# Changing a minibinder against adenosylmethionine-8-amino-7-oxononanoate aminotransferase

The target is adenosylmethionine-8-amino-7-oxononanoate aminotransferase from Mycobacteriales, possibly a single domain of it.

Target sequence: MLRQAEVVVGRQIQFGADRRARVRGIEAGLREGLEPARSLPAVADVRVLGAIGVIEMAQPVDVPVATAAAMEHGIWLRPFRNLVYAMPPYICTQEEIGRITSAMVAVARALT

Starting binder: NPYDFLDAFADEEDLRAFIKAIIFSVVVRYEDKDDFDNYSRSEKKDILVAEAITYLRNMFGIDDPDDARRVIRDVFDEEFPEDDD

Predicted structure:
Amino acid sequence: MLRQAEVVVGRQIQFGADRRARVRGIEAGLREGLEPARSLPAVADVRVLGAIGVIEMAQPVDVPVATAAAMEHGIWLRPFRNLVYAMPPYICTQEEIGRITSAMVAVARALT
Amino acid sequence: NPYDFLDAFADEEDLRAFIKAIIFSVVVRYEDKDDFDNYSRSEKKDILVAEAITYLRNMFGIDDPDDARRVIRDVFDEEFPEDDD
């Protein structure tokens, strides 16, 4: 049985090696999976840092359009201003991260 | 104008989950830096809160530091409770 890496209560602000590796794995998966969005003309930028990936659209996100596109992939995504972003739980597999990033790219494509 | 940081979230649980993800992203990047283990818990918290605010600014364009700072500090304490004797 795997457990979430424990931070020593109250004395340390750090992750165990397992949690650190999982967050870095999410970061790598997001960078790889979001790369196709960079070629879309409506996308202004793509940013990944830690467990969060962001696609910045050139225009404010049309929420009904974004929601419909995400639901076609079985994923619910939250837009914010011009941003389509995701924060996968640190326990996500690479396959799950791939599904999330594919949905994000599809949303960005639908927002053109 | 219309995108006050706190108003972007459906409820406090959504906001706290968002802030938690940011804190986790900052912690994993910062704890590998030189000399981080030499700081007290209070100093580490101040450093990481400042990094989380920079993260919000850089990743999300959020420039409302006073409200963000308070929520970040609160969530930080929730995730890393103090246990000094």

All structures and binding effects here are computed, and would need experiments to confirm them.

## Step 1: E78R

Binder E78, in helix 3, has no lasting target contact. Introducing E78R raises predicted affinity, making this the incumbent. The arginine makes no lasting contact either, so contacts don't explain the gain.

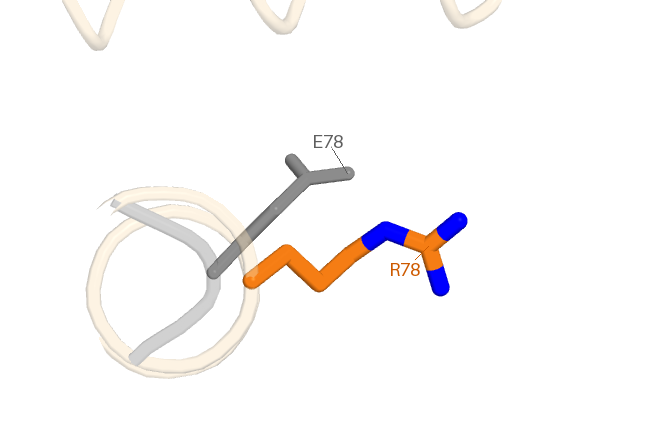
E78R, with the old side chain gray and the new one orange; target residues, blue elsewhere, are too distant to draw. The close-ups each come from a single predicted structure, whose polar contacts are dashed; the text goes by what most predictions agree on, which may be fewer bonds.

## Step 2: Y55Q

In helix 2, binder Y55 lies against target L49 and I52 and hydrogen-bonds to the L49 backbone. Y55Q is predicted to enhance affinity and is kept. Glutamine retains only the L49 packing, while binder I22 gains target I52 and M87. The smaller residue may let helix 1 settle better.

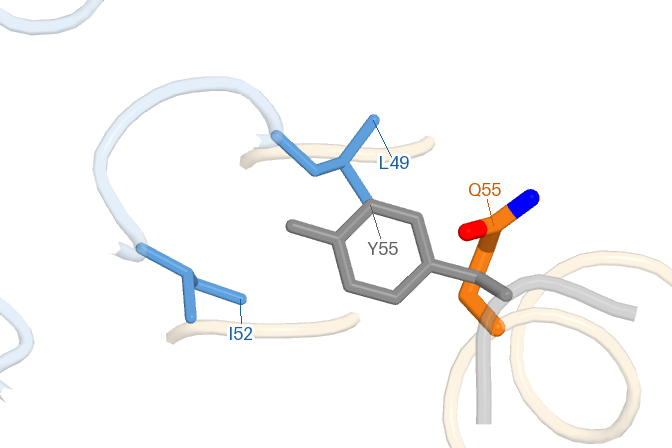
Y55Q beside target L49 and I52.

## Step 3: E31K

Binder E31, in helix 1, touches target Q14, hydrogen-bonds to the F15 backbone and salt-bridges to R20. With E31K, the complex is expected to form less readily, so the incumbent stays. Lysine loses both bonds and puts a positive charge beside R20, probably causing repulsion.

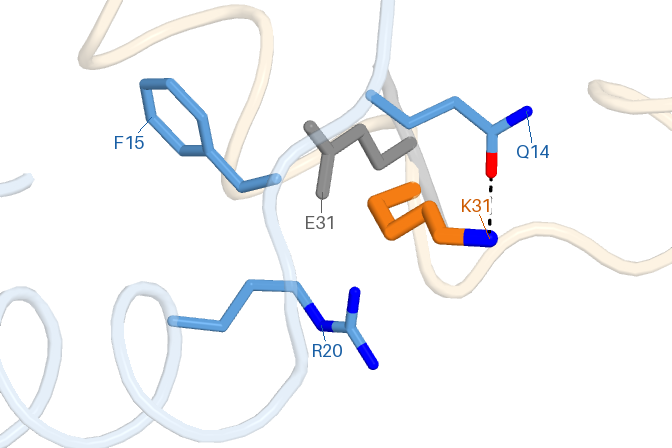
E31K with target Q14, F15 and R20.

## Step 4: F76I

Binder F76, in helix 3, rests on target I13. Introducing F76I leaves predicted affinity about level, and it is not adopted. Isoleucine loses that contact, perhaps tolerably because other binder residues also cover I13.

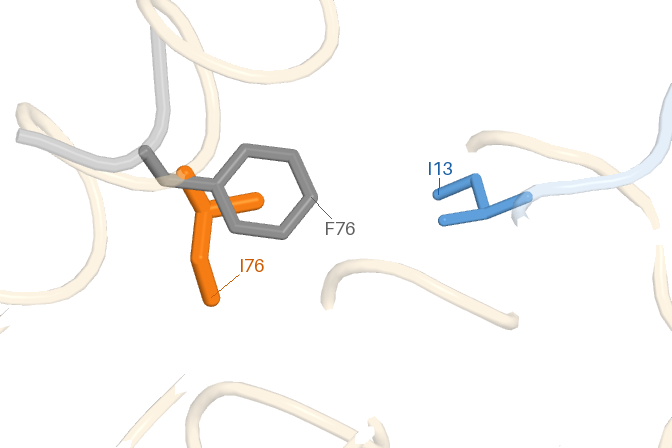
F76I near target I13.

## Step 5: D7S

Binder D7 is a loop residue with no persistent target partner. D7S is computed to be affinity-neutral, and the incumbent stands. Serine finds no partner either, suggesting this side chain matters little.

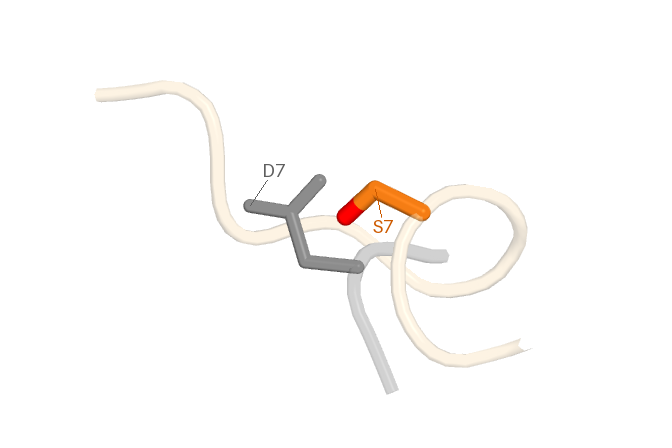
D7S, with no target residue close enough to show.

## Step 6: E31Y

The incumbent's E31 bonds to target R20 and the F15 backbone. If the binder undergoes E31Y, the modelled complex forms about as readily, and E31 stays. Tyrosine only packs against R20. Since it fares better than lysine, the earlier penalty may owe more to like charges than to lost bonds.

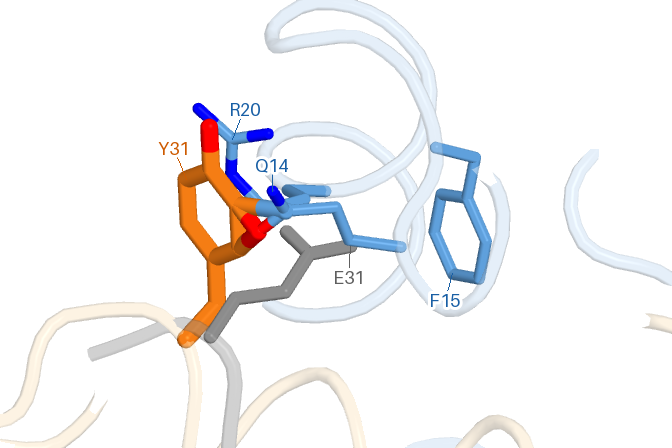
E31Y with target Q14, F15 and R20.

## Step 7: F36I

Binder F36 sits in a loop without consistently touching the target. Introducing F36I roughly preserves predicted affinity and is not carried forward. Isoleucine also stays out of contact, which probably explains the indifference.

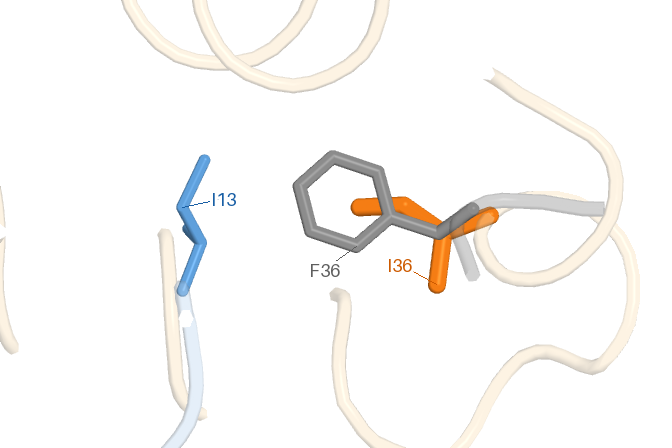
F36I and target I13.

## Step 8: D32Y

Binder loop residue D32 salt-bridges to target R24. D32Y is modelled as affinity-neutral, leaving the incumbent in place. Tyrosine packs against and hydrogen-bonds to target R20 and R24, plausibly compensating for the lost charge pair.

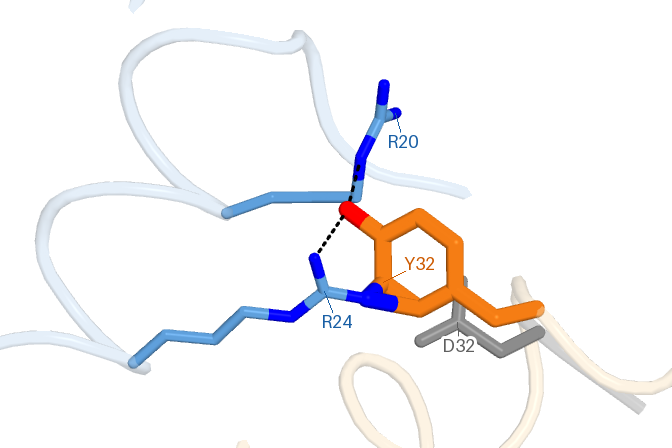
D32Y beside target R20 and R24.

## Step 9: V28E

In helix 1, binder V28 nestles against target F15, V23 and R24. With V28E, the complex is predicted to form less readily, so valine stays. Glutamate holds only V23, and binder F24 loses target F15. Despite the nearby arginines, this spot seems to prefer a nonpolar residue.

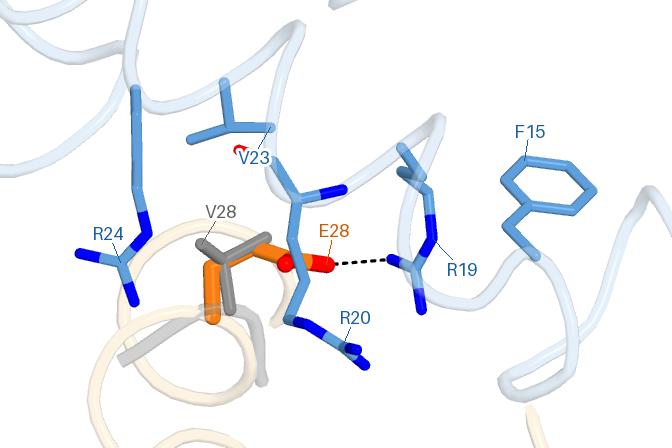
V28E among target F15, R19, R20, V23 and R24.

## Step 10: A8L/N58K/G61A

Binder loop residue A8 touches target F80, while N58 (helix 2) and G61 (loop) make backbone hydrogen bonds to target R47 and R81, respectively. Introducing A8L/N58K/G61A lowers predicted affinity, and the set is dropped.

L8 adds backbone bonds to target R78 and Y85, and K58 keeps its bond, but A61 only grazes R81. The binder shifts, and its F18 loses target Y85. That rearrangement may be the cost, though no single change can be blamed.

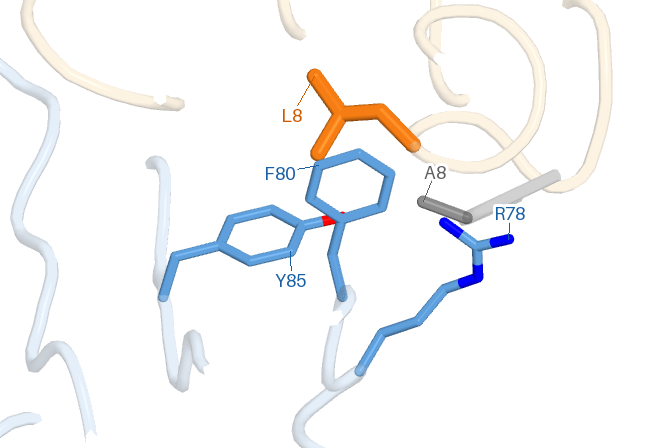
A8L with target R78, F80 and Y85, the old binder overlaid on the new pose.

## Step 11: A21N/S25A/N58K

In helix 1, binder A21 touches target M87, and S25 hydrogen-bonds to the backbone of target L49 and A51. Binder N58 bonds through its backbone to target R47. The A21N/S25A/N58K variant is predicted to enhance affinity and becomes the incumbent.

N21 and K58 keep the same partners, while A25 gives up its hydrogen bonds but still packs against L49. Binder V27 gains target I13, V28 gains target R20, and E31 bonds to the target's G16 backbone. Helix 1 may sit better, but the credit belongs to the set.

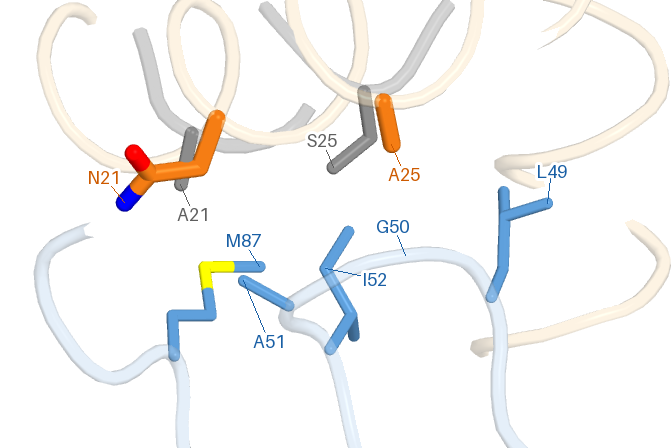
S25A and A21N with target L49, G50, A51, I52 and M87.

## Step 12: Q55E

Binder Q55 leans on target L49. If it undergoes Q55E, the complex is expected to form far less readily, so glutamine stays. Glutamate still touches L49, but binder R29 no longer does, and the new contacts with target R20 and G16 disappear. With the shape nearly unchanged, the likely cost is shielding a charge from water against leucine.

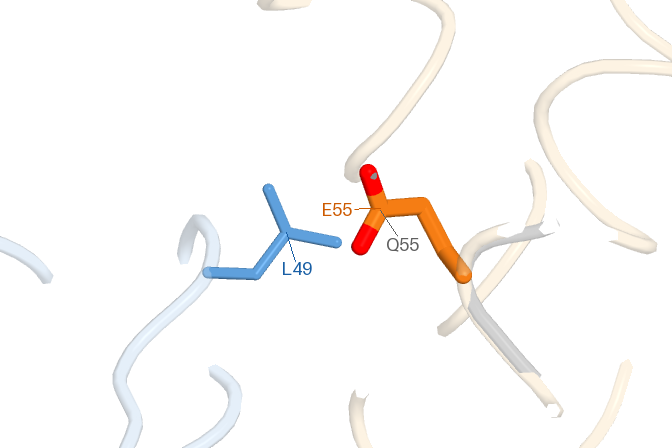
Q55E beside target L49.

## Step 13: Y3G/K20R/I22A

Binder loop residue Y3 makes a backbone bond to target R81. In helix 1, K20 has no regular partner and I22 touches target M87. Introducing Y3G/K20R/I22A sharply lowers predicted affinity, and the incumbent holds.

Neither the glycine nor the arginine holds a contact, A22 merely brushes target L49 and I52, and the binder shifts. Lost hydrophobic bulk and a looser N-terminus could both contribute.

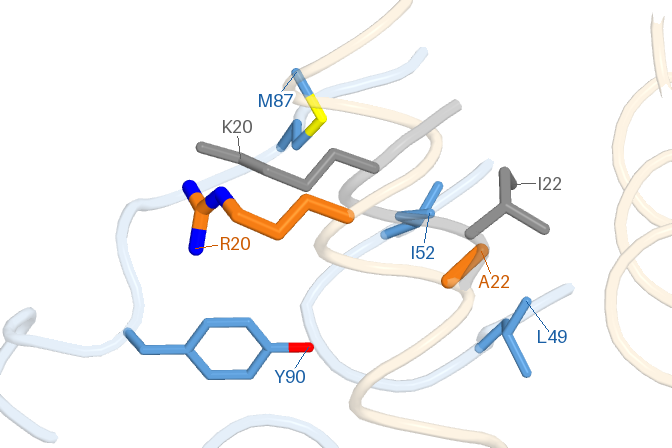
I22A and K20R with target L49, I52, M87 and Y90.

## Step 14: F24L

Binder F24, in helix 1, lies against target F15 and R19. F24L is computed to reduce affinity and is discarded. Leucine touches target F15 and V23, but binder V27 loses target I13 and V28 loses F15. The larger aromatic ring may organize the surrounding packing.

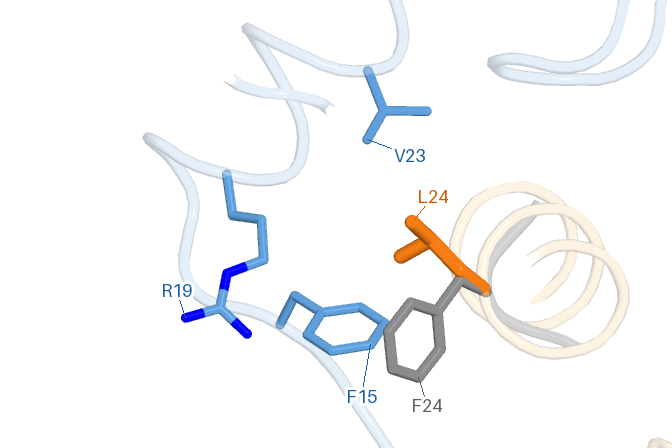
F24L with target F15, R19 and V23.

## Step 15: F24L/V27I/K58R

Binder F24 and V27 share target F15 and touch R19 and I13, respectively, while K58 bonds to target R47. With F24L/V27I/K58R, the modelled complex forms less readily, so none is kept. The binder shifts, L24 and I27 touch only F15, and R58 retains the backbone bond. F24L, unfavorable alone, could account for the loss.

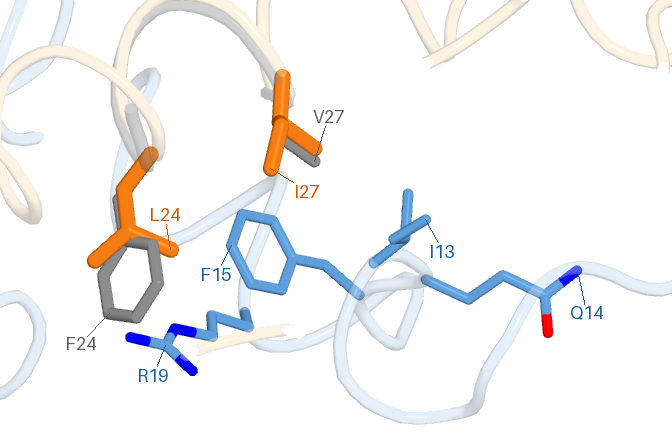
V27I and F24L with target I13, Q14, F15 and R19.

## Step 16: R41Q

From helix 2, binder R41 hydrogen-bonds to the target's R11 backbone and lies along I13. Introducing R41Q lowers predicted affinity, so arginine stays. Glutamine only skims target G10, Q12 and I13, and is probably too short to hold this loop.

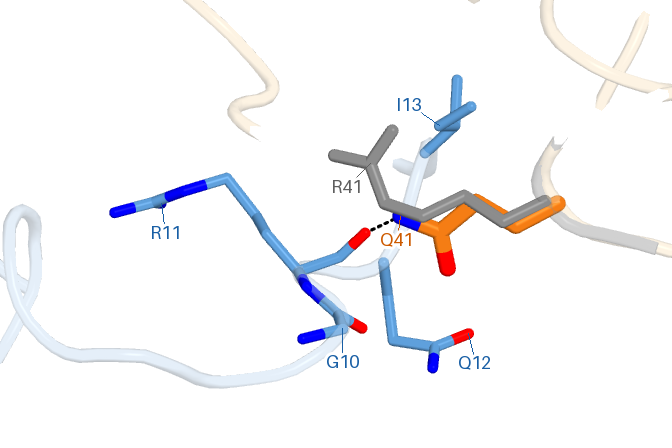
R41Q near target G10, R11, Q12 and I13.

## Step 17: F5Y/F18I/D84V

In the binder's loops, F5 grazes target R81 and D84 has no stable partner. F18, in helix 1, covers target Y85 and M87. The F5Y/F18I/D84V variant is predicted to be affinity-neutral and is not adopted. I18 keeps both partners, Y5 has none, and V84 brushes target G10. Position 18 may not need a ring, though the changes could offset one another.

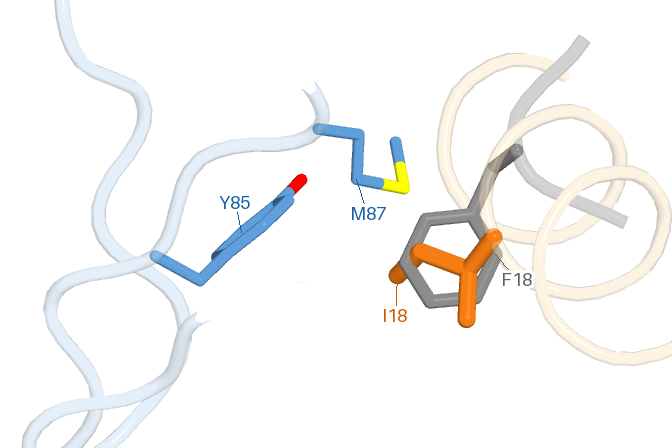
F18I beside target Y85 and M87.

## Step 18: K58R

Binder K58 hydrogen-bonds through its backbone to target R47. With K58R, the complex is expected to form about as readily, and lysine stays. Arginine preserves the bond, presumably because it doesn't involve the binder's side chain.

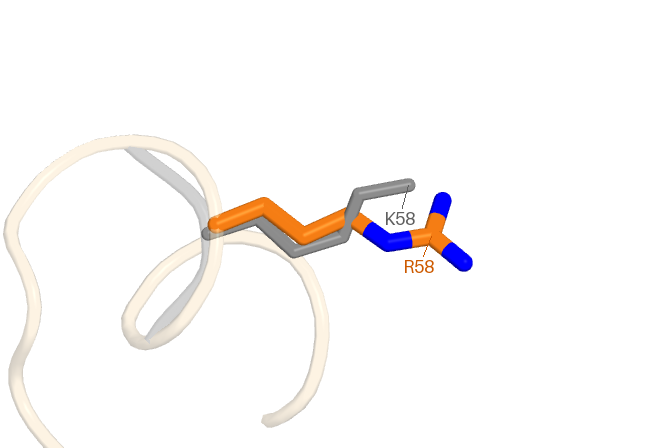
K58R, with no target residue near enough to draw.

## What this target wants

The best design carries A21N/S25A/Y55Q/N58K/E78R. It is predicted to bind far better than the start, with a confidently modelled interface.

Final binder: NPYDFLDAFADEEDLRAFIKNIIFAVVVRYEDKDDFDNYSRSEKKDILVAEAITQLRKMFGIDDPDDARRVIRDVFDREFPEDDD

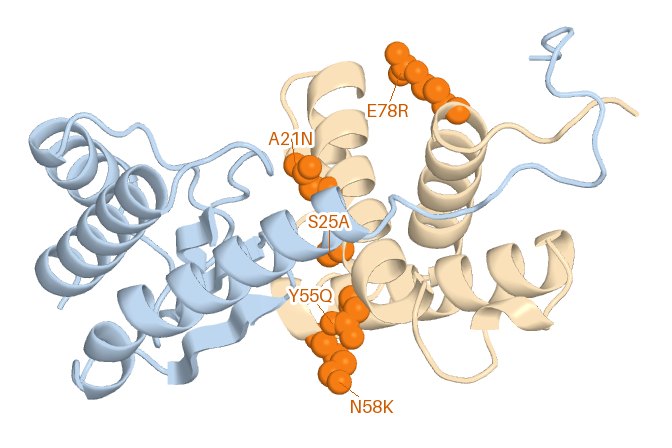
The final complex, with the target pale blue, the binder pale orange and changed side chains as orange spheres.

Around target I13, F15 and V23, the predictions favor aromatic binder F24 and nonpolar V27 and V28, with the long R41 reaching the target's R11 backbone. Binder E31 and D32 complement target R20 and R24, although tyrosine is tolerated at either position.

On the hydrophobic surface around target L49, I52, Y85 and M87, the favored design places nonpolar binder F18, I22, A25, M59 and F60 alongside neutral Q55. Binder M59, F60 and D14, which salt-bridges to target R78, are never varied, so their importance rests on contacts alone. Away from the interface, arginine is favored over glutamate at binder position 78.

The predictions argue against positive charge at binder position 31, negative charge at 28 and especially 55, and smaller side chains at 24 or 41.